# Fitting a nanobody to a DUF1934 protein

A binder for this site must cover greasy side chains on the target's strands while accommodating the charged and polar groups among them. Burying a nonpolar surface is generally favourable, but burying a charge without a partner is costly.

The target is a DUF1934 domain-containing protein from Bacillota: MTKDVLVTVRGLQMTPDGDDTIEVTTTGKYYEKDGKRYLFYDEIGDDTNLIVKNSIQITEEHVSVSKKGLINAQMNFEKENKLVSVYETPYGQMEMGVYTTGICIDERDDFLELKLEYLLEINNQHVSDSEILLQIRPQTN

The starting nanobody is: QVQLVESGGGLVQAGGSLRLSCAASGFTISSADIYWYRQAPGKEREWVAAIISGLGKIEYADSVKGRFTISRDNAKNTVYLQMNSLKPEDTAVYYCYVFRFNFYWGQGTQVTVSA

Predicted complex (target, then binder):
């Protein structure tokens, strides 16, 4: 059963130079099947021919993010584990260590919130502490 | 509200120079991964230059290496692309992209290099 939803994406990044947050709300599709949650939304800039399609699979133990289109990326989150996350550049894939410290799902009537907390590492060195918050609500006109 | 505004494009003769600006609002660019892309009419978008803040690296496409320089001014929250020794093949709309879980980009700025 697929729902039209509003998706709010908030990214916090913490570095020695300071913290910063970006927040965007867009429309998407949401459904549940076999105990798994699926979210789809598009990133669309001012040039509407430029699209990045997101496919996100959410469970309490694992979250996967697939980005396809103008930019390709695969990000994987598994609580208390370091997994390789990649995104594709013109020079090839960039591989990063993502150590997930938290996956929190808060589900209420007509509201789902996913919080991902993780440490980003390059060459076994810490680069940033990050938090991604995804809020999903029914789109009603 | 996140916004990226590219500016500084225009018409220039081959061999000339332009400096493009990408002014950001709604977030701080000092820790972001920042990319310049360009797209000529009827062609695929191609990457030009990047600041990869997590790696402390700056990278260029082979076609522009030695001619273009990417930099940023954190006090102005602005990224620059200095383009020297311009060729007609550099004619395109130039876009600034930022990655923070999602990608953000603006409307671009037109660069036209005449023979």
């Amino acid at each position: 059963m697929t729902k039209d939803v509003l998706v709010t994406v908030r990214g916090l990044q913490m570095t020695p130079d300071g913290d910063d947050t970006i927040e965007v709300t867009t429309t998407g599709k949401y459904y549940e099947k076999d105990g798994k949650r699926y979210l789809f939304y598009d990133e669309i800039g001012d040039d509407t021919n430029l699209i990045v399609k997101n496919s996100i699979q959410i469970t309490e133990e694992h979250v996967s993010v697939s980005k396809k289109g103008l930019i390709n990326a695969q990000m994987n989150f598994e609580k208390e584990n370091k997994l390789v996350s990649v995104y594709e550049t013109p020079y090839g894939q960039m591989e990063m260590g993502v150590y997930t410290t938290g996956i929190c799902i808060d589900e209420r009537d007509d509201f789902l919130e996913l919080k991902l907390e993780y440490l980003l590492e390059i060459n076994n060195q810490h680069v940033s502490d990050s938090e991604i918050l995804l809020q999903i609500r029914p789109q009603t006109n | 509200q996140v916004q990226l505004v590219e500016s500084g494009g225009g018409l220039v003769q081959a061999g000339g120079s332009l400096r493009l600006s990408c002014a950001a609002s709604g977030f701080t660019i000092s820790s972001a991964d920042i990319y310049w892309y360009r797209q000529a009419p009827g062609k695929e978008r191609e990457w030009v230059a990047a600041i990869i803040s997590g790696l402390g690296k700056i990278e260029y496409a082979d076609s522009v290496k030695g001619r273009f320089t990417i930099s940023r001014d954190n006090a102005k929250n602005t990224v620059y692309l200095q383009m020297n020794s311009l060729k007609p093949e550099d004619t395109a709309v130039y876009y600034c992209y930022v990655f923070r879980f999602n990608f953000y980009w603006g409307q671009g700025t037109q660069v036209t290099v005449s023979a």

All structures and changes in binding here are computed, and none is confirmed by measurement. Numbering runs sequentially along each chain, without an antibody scheme. Residues belong to the binder unless assigned to the target, and CDRs are its binding loops. Each trial mutates the template, the best design so far.

## Trial 1: threonine 28 to valine, phenylalanine 99 to tyrosine, arginine 100 to isoleucine

How do these mutations affect the bound state?

Result: It is predicted to be destabilised, with no reliable pose. In the template, CDR3's Arg100 forms a salt bridge with target Asp20 and a hydrogen bond with target Gln13. Isoleucine can do neither, which may contribute.

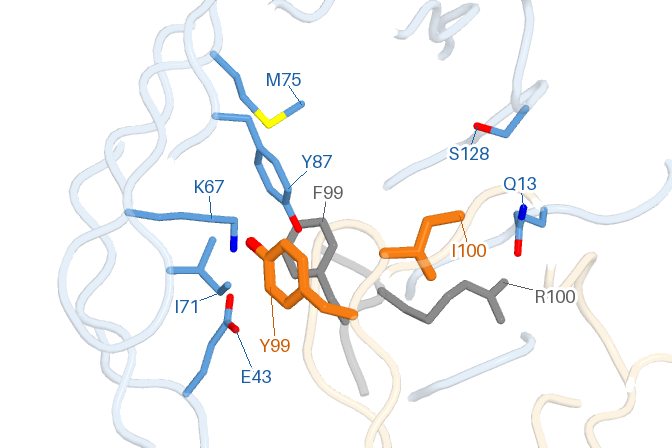
Arginine 100 to isoleucine and phenylalanine 99 to tyrosine near target Gln13 and Lys67, with old side chains gray, new ones orange and target residues blue. Dashes in these pictures mark polar contacts in a single prediction; the discussion ignores those that don't recur across predictions.

## Trial 2: glycine 26 to lysine, tyrosine 97 to phenylalanine, phenylalanine 101 to methionine

Does the target gain a stronger partner?

Result: No, a weaker one is predicted, and its placement is uncertain. The template's Phe101 nestles among target Val9, Val65, Met75 and Ile132, where flexible methionine may fit differently.

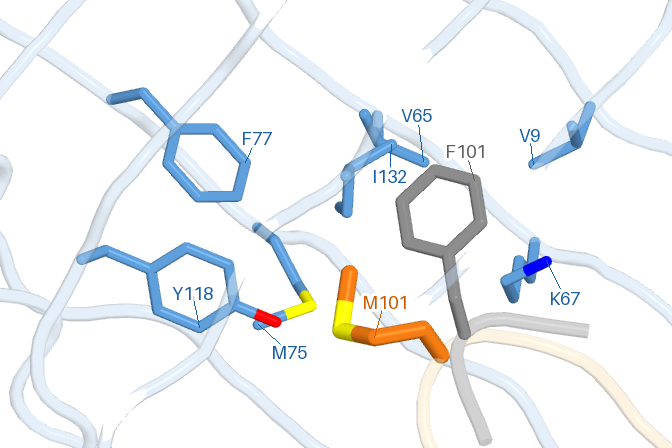
Phenylalanine 101 to methionine, with target Val9, Val65 and Met75.

## Trial 3: leucine 55 to isoleucine, phenylalanine 101 to tyrosine, asparagine 102 to isoleucine

Does the binder hold on any differently?

Result: Not really, the prediction says. Tyr101 trades some nonpolar packing for a hydrogen bond to target Ser130. Ile102 gives up hydrogen bonds to target Tyr41 and Lys67 but reaches target Val9 and Val24. Gains and losses may cancel, and the template stays.

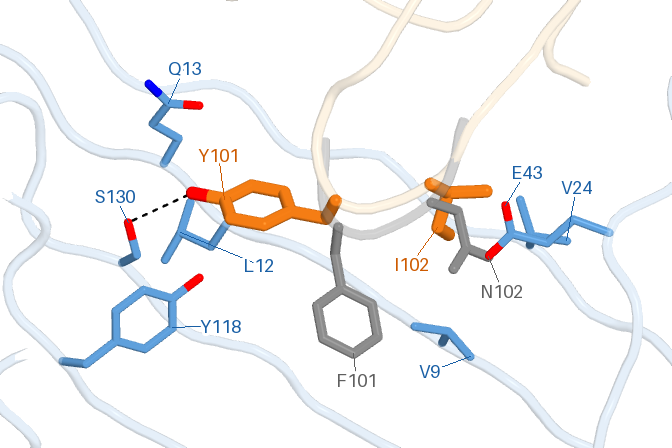
Phenylalanine 101 to tyrosine and asparagine 102 to isoleucine, with target Val9, Val24 and Ser130.

## Trial 4: phenylalanine 27 to leucine, phenylalanine 99 to valine, phenylalanine 101 to leucine

What happens to the bound state?

Result: It is computed to be less stable, without a dependable structure. Rings that met target Ile22, Lys67 and Ile132 all shrink, possibly leaving gaps.

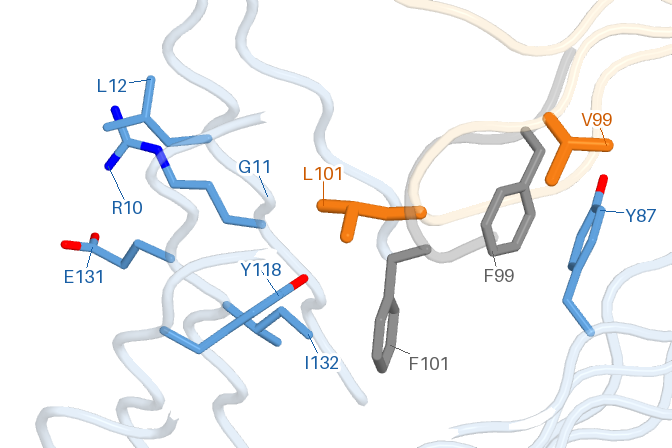
Phenylalanine 101 to leucine and phenylalanine 99 to valine, with target Tyr87 and Ile132.

## Trial 5: isoleucine 52 to lysine, leucine 55 to isoleucine, asparagine 102 to tryptophan

Is this a stronger partner than the template?

Result: No, it is expected to be weaker, and its position is unresolved. Lysine brings charge where CDR2's Ile52 touched nonpolar target Met94, and tryptophan may crowd position 102.

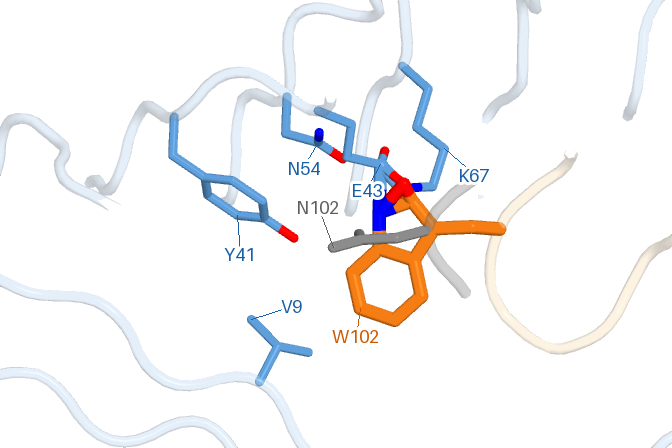
Asparagine 102 to tryptophan, with target Tyr41, Glu43 and Lys67.

## Trial 6: arginine 100 to asparagine, phenylalanine 101 to leucine, asparagine 102 to arginine

Does the binder's grip change?

Result: Yes, it is predicted to loosen, leaving no trustworthy pose. Asn100 cannot form the salt bridge, and Arg102 may be repelled by target Lys67.

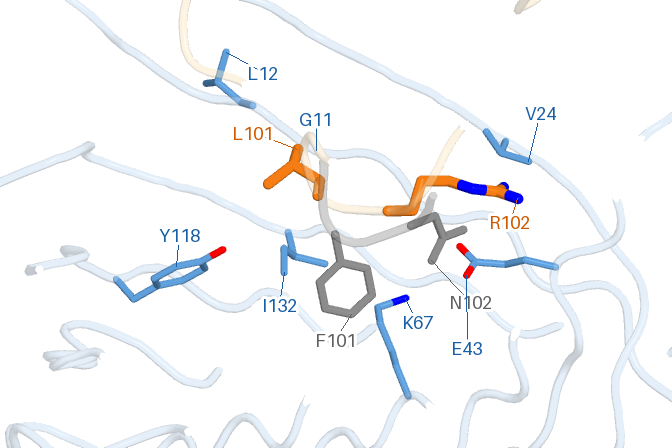
Phenylalanine 101 to leucine and asparagine 102 to arginine, with target Glu43 and Lys67.

## Trial 7: phenylalanine 27 to leucine, tyrosine 35 to asparagine, glycine 54 to aspartate

How does the bound state respond?

Result: Its predicted stability is about the same, so the template stays. Leu27 only grazes target Ile22, Asp54 brushes target Val127, and Asn35 loses tyrosine's contact with target Tyr87. The contacts do not explain this tolerance.

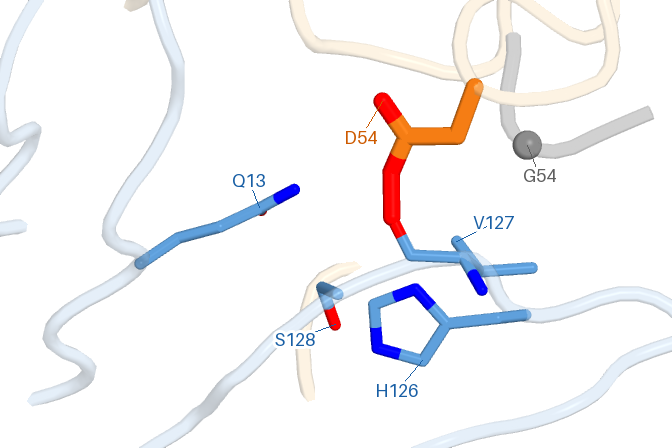
Glycine 54 to aspartate, with target His126 and Val127.

## Trial 8: phenylalanine 27 to tryptophan, threonine 28 to lysine, glutamate 59 to tyrosine

Does the target get a stronger partner?

Result: Yes, a stronger one is predicted, and it becomes the template. Lys28 in CDR1 keeps the backbone hydrogen bond to target Asp20 and adds a bond to target Asp17's backbone. Positive charge plausibly suits this acidic stretch. Trp27 and Tyr59 retain packing against target Ile22 and Tyr91, respectively.

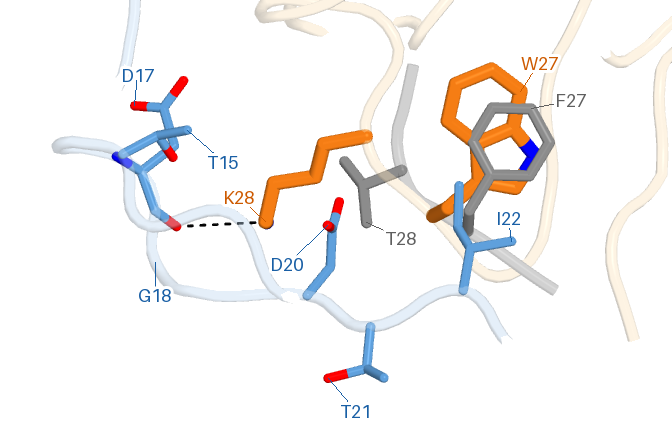
Threonine 28 to lysine and phenylalanine 27 to tryptophan, with target Asp17, Asp20 and Ile22.

## Trial 9: serine 30 to isoleucine, tyrosine 35 to phenylalanine, tyrosine 104 to serine

Does this variant hold on differently?

Result: Yes, its modelled hold weakens, and its placement is unclear. Phe35 lacks the hydroxyl that bonded to target Tyr87, while Ser104 lacks the ring that lay against target Ile22.

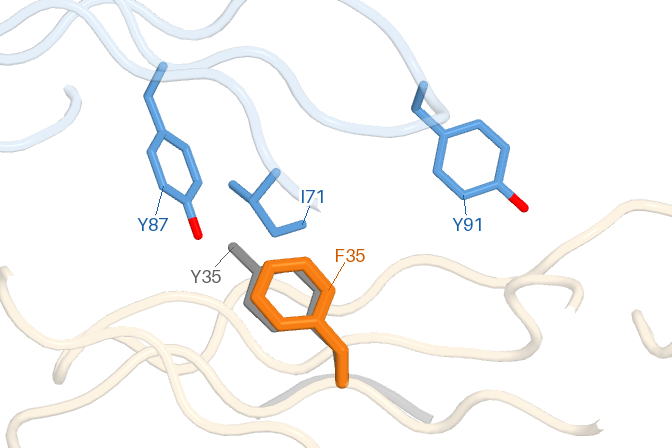
Tyrosine 35 to phenylalanine, with target Ile71, Tyr87 and Tyr91.

## Trial 10: leucine 55 to glycine, phenylalanine 99 to tyrosine, asparagine 102 to glycine

What is the impact on the bound state?

Result: Destabilisation is predicted, with no settled pose. The glycines remove side chains that met target Ile122 and Tyr41, and may make the loops floppier.

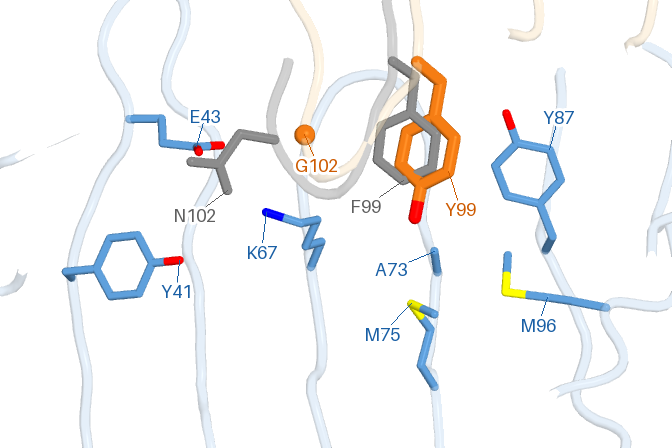
Phenylalanine 99 to tyrosine and asparagine 102 to glycine, with target Tyr41, Lys67 and Tyr87.

## Trial 11: serine 30 to lysine, leucine 55 to isoleucine, arginine 100 to tyrosine

Do these mutations make a stronger partner?

Result: No, a weaker one is computed. Tyr100 bonds to target Leu12's backbone but forfeits the salt bridge, and Lys28 loses target Asp17. Lys30 only skims that loop, apparently offering little compensation.

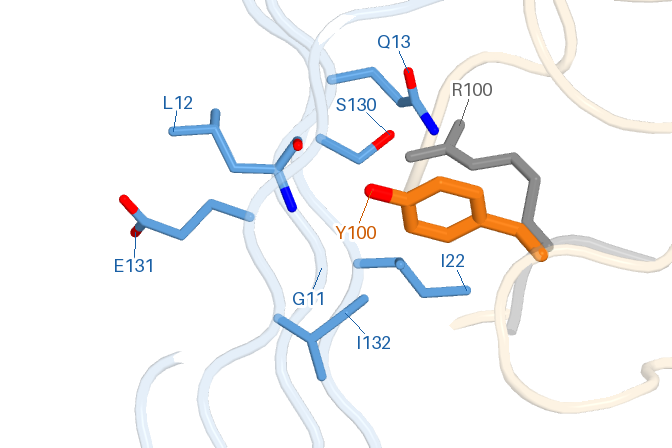
Arginine 100 to tyrosine, with target Leu12, Gln13 and Ile22.

## Trial 12: glycine 54 to alanine, tyrosine 59 to isoleucine, phenylalanine 103 to histidine

Is the hold on the target any different?

Result: Yes, it is predicted to be far weaker, with no credible pose. Rings that touched target Tyr91, Val52 and Ile71 are replaced, but those former contacts cannot explain so large a drop.

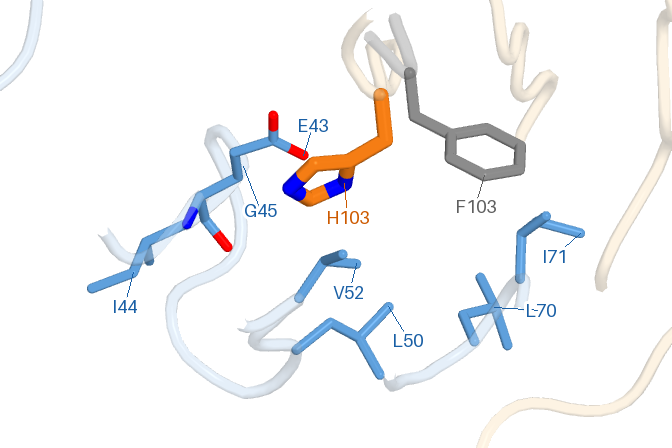
Phenylalanine 103 to histidine, with target Val52 and Ile71.

## Trial 13: tryptophan 27 to phenylalanine, tyrosine 59 to glutamate, asparagine 102 to methionine

How does the bound state fare?

Result: It is essentially unaltered in the prediction, and the template stays. Met102 exchanges hydrogen bonds for packing against target Val9. Positions 27 and 59 revert, hinting that Lys28 matters in trial 8, though Met102 could mask a loss.

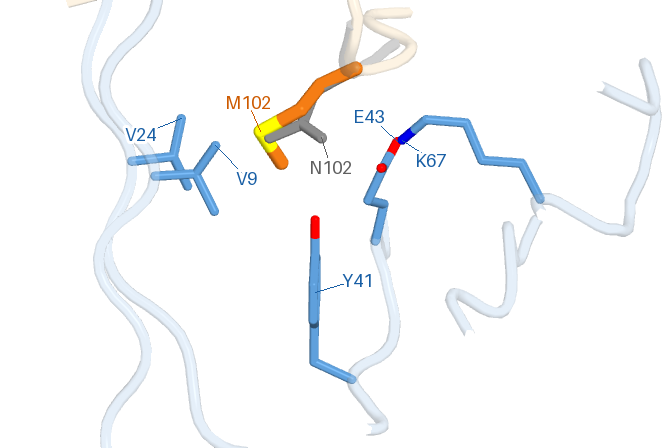
Asparagine 102 to methionine, with target Val9 and Glu43.

## Trial 14: serine 30 to isoleucine, leucine 55 to lysine, phenylalanine 101 to leucine

Would the target find this a stronger partner?

Result: No, a much weaker one is expected, and no pose is reliable. Lysine adds charge where leucine met target Ile122, and Leu101 may fit poorly.

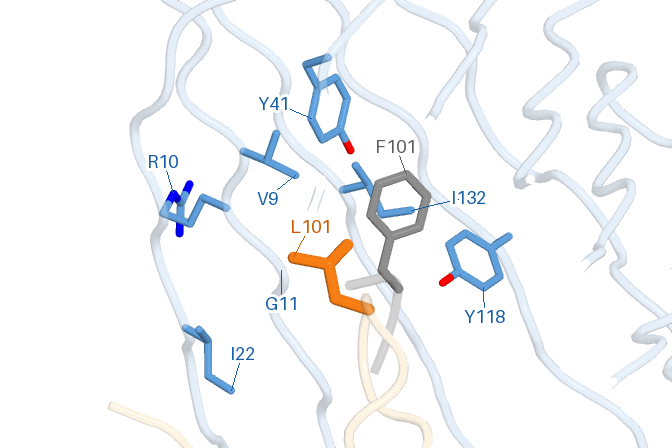
Phenylalanine 101 to leucine, with target Val9 and Ile132.

## Trial 15: serine 31 to tyrosine, tyrosine 59 to isoleucine, tyrosine 97 to tryptophan

Does the swap change the binder's hold?

Result: Yes, the computed hold slips, and the arrangement is uncertain. Larger side chains may crowd the places where Ser31 bonded to target Gln13 and Tyr97 met target Leu50 and Leu70.

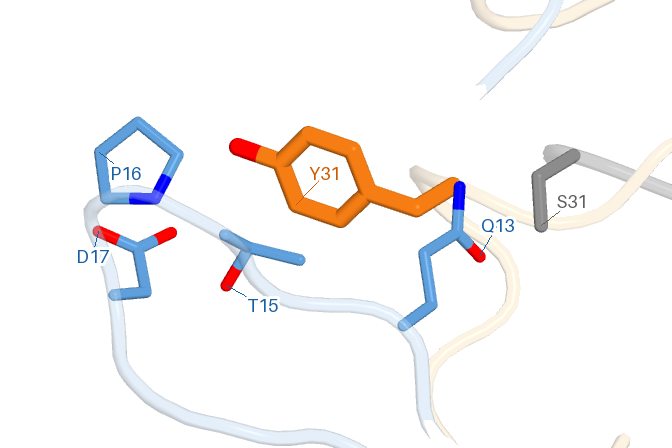
Serine 31 to tyrosine, with target Gln13 and Asp17.

## Trial 16: phenylalanine 99 to asparagine, asparagine 102 to phenylalanine, phenylalanine 103 to serine

How would you describe the effect on the bound state?

Result: It is predicted to be greatly stabilised, making this the template. The pose shifts, and Phe102 spreads across target Val9, Arg10, Gly11, Ile22 and Val24. Asn99 makes no lasting contact, while Ser103 keeps the backbone hydrogen bond to target Glu43. Removing the two nearby rings may let the new one cover this largely nonpolar patch, although no mutation is tested alone.

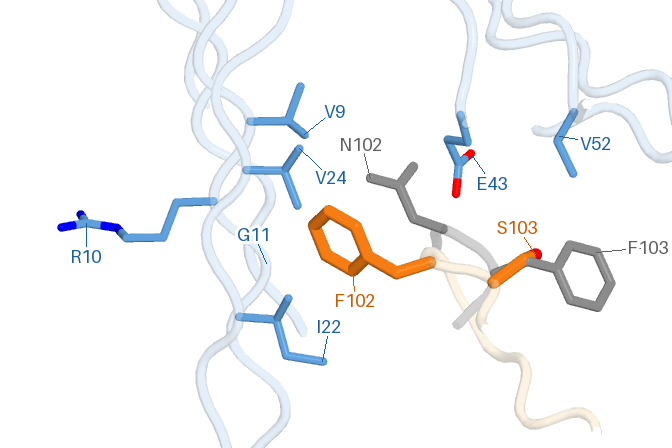
Asparagine 102 to phenylalanine and phenylalanine 103 to serine, with target Val9, Val24 and Glu43.

## Trial 17: tyrosine 35 to glutamate, arginine 100 to serine, phenylalanine 101 to tryptophan

Is the resulting partner stronger?

Result: No, it is predicted to be weaker. Trp101 additionally reaches target Phe77, but Ser100 loses arginine's hydrogen bond to target Gln13, and Glu35 loses tyrosine's packing against target Ile71. The losses apparently dominate.

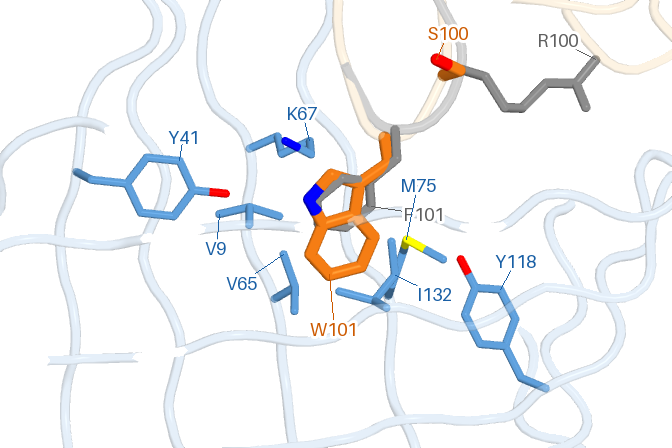
Phenylalanine 101 to tryptophan and arginine 100 to serine, with target Val9, Lys67 and Ile132.

## Trial 18: tryptophan 27 to leucine, phenylalanine 101 to glutamate, tyrosine 104 to phenylalanine

Does this binder hold on differently?

Result: Yes, it is predicted to hold on better and becomes the template. Glu101 sheds much nonpolar packing but hydrogen-bonds to target Gln13 and keeps its backbone bond to target Lys67. Arg100 exchanges target Gln13 for the backbones of target Gly11 and Asp20. Phe104 settles against target Ile22 and Val24, which tyrosine only grazed. Together these may outweigh the lost packing, including at position 27.

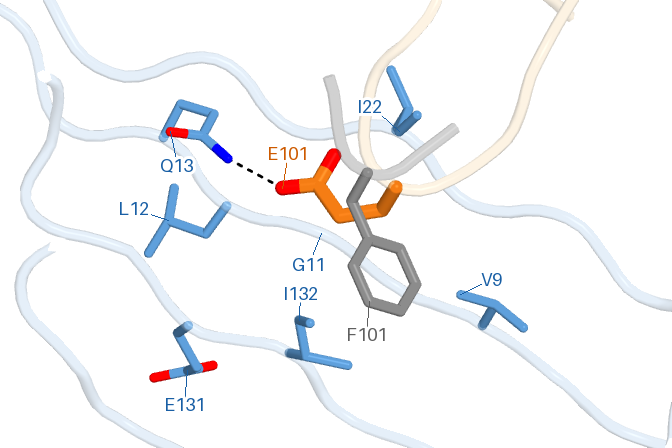
Phenylalanine 101 to glutamate, with target Gly11, Gln13 and Ile132.

## What this target asks of a binder

The best design combines trials 8, 16 and 18. It has a confidently modelled interface and is predicted to bind far better than the start: QVQLVESGGGLVQAGGSLRLSCAASGLKISSADIYWYRQAPGKEREWVAAIISGLGKIYYADSVKGRFTISRDNAKNTVYLQMNSLKPEDTAVYYCYVNREFSFWGQGTQVTVSA

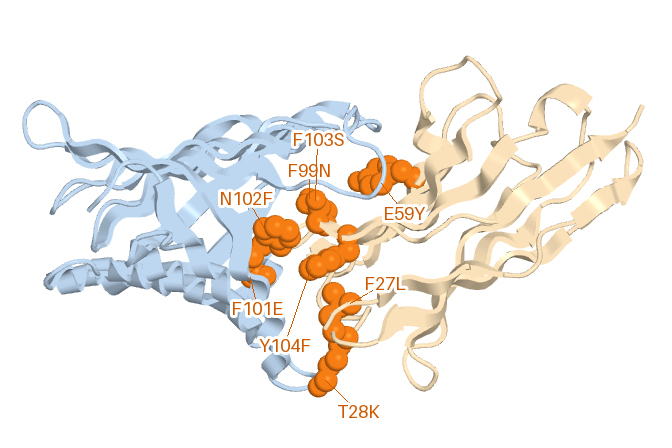
The final complex, with the target pale blue, the binder pale orange and side chains that differ from the start as orange spheres.

The predictions favor Lys28 and Arg100 facing the target's acidic stretch from Asp17 to Asp20. They favor phenylalanine at 102 and 104 over target Val24 and its neighbours, alongside small polar residues at 99 and 103. Position 101 need not be aromatic: in the final setting glutamate serves, bonding to target Gln13, while backbone bonds from 101 and 103 anchor CDR3 to target Lys67 and Glu43.

Elsewhere, Tyr35, Trp47 and Tyr59 surround target Tyr91, Leu55 covers target Ile122, and framework Arg45 pairs with target Asp47.

The predictions discourage replacing Arg100, putting leucine at 101, or placing lysine at 52 or 55. Because mutations always come in groups, each individual preference remains an inference.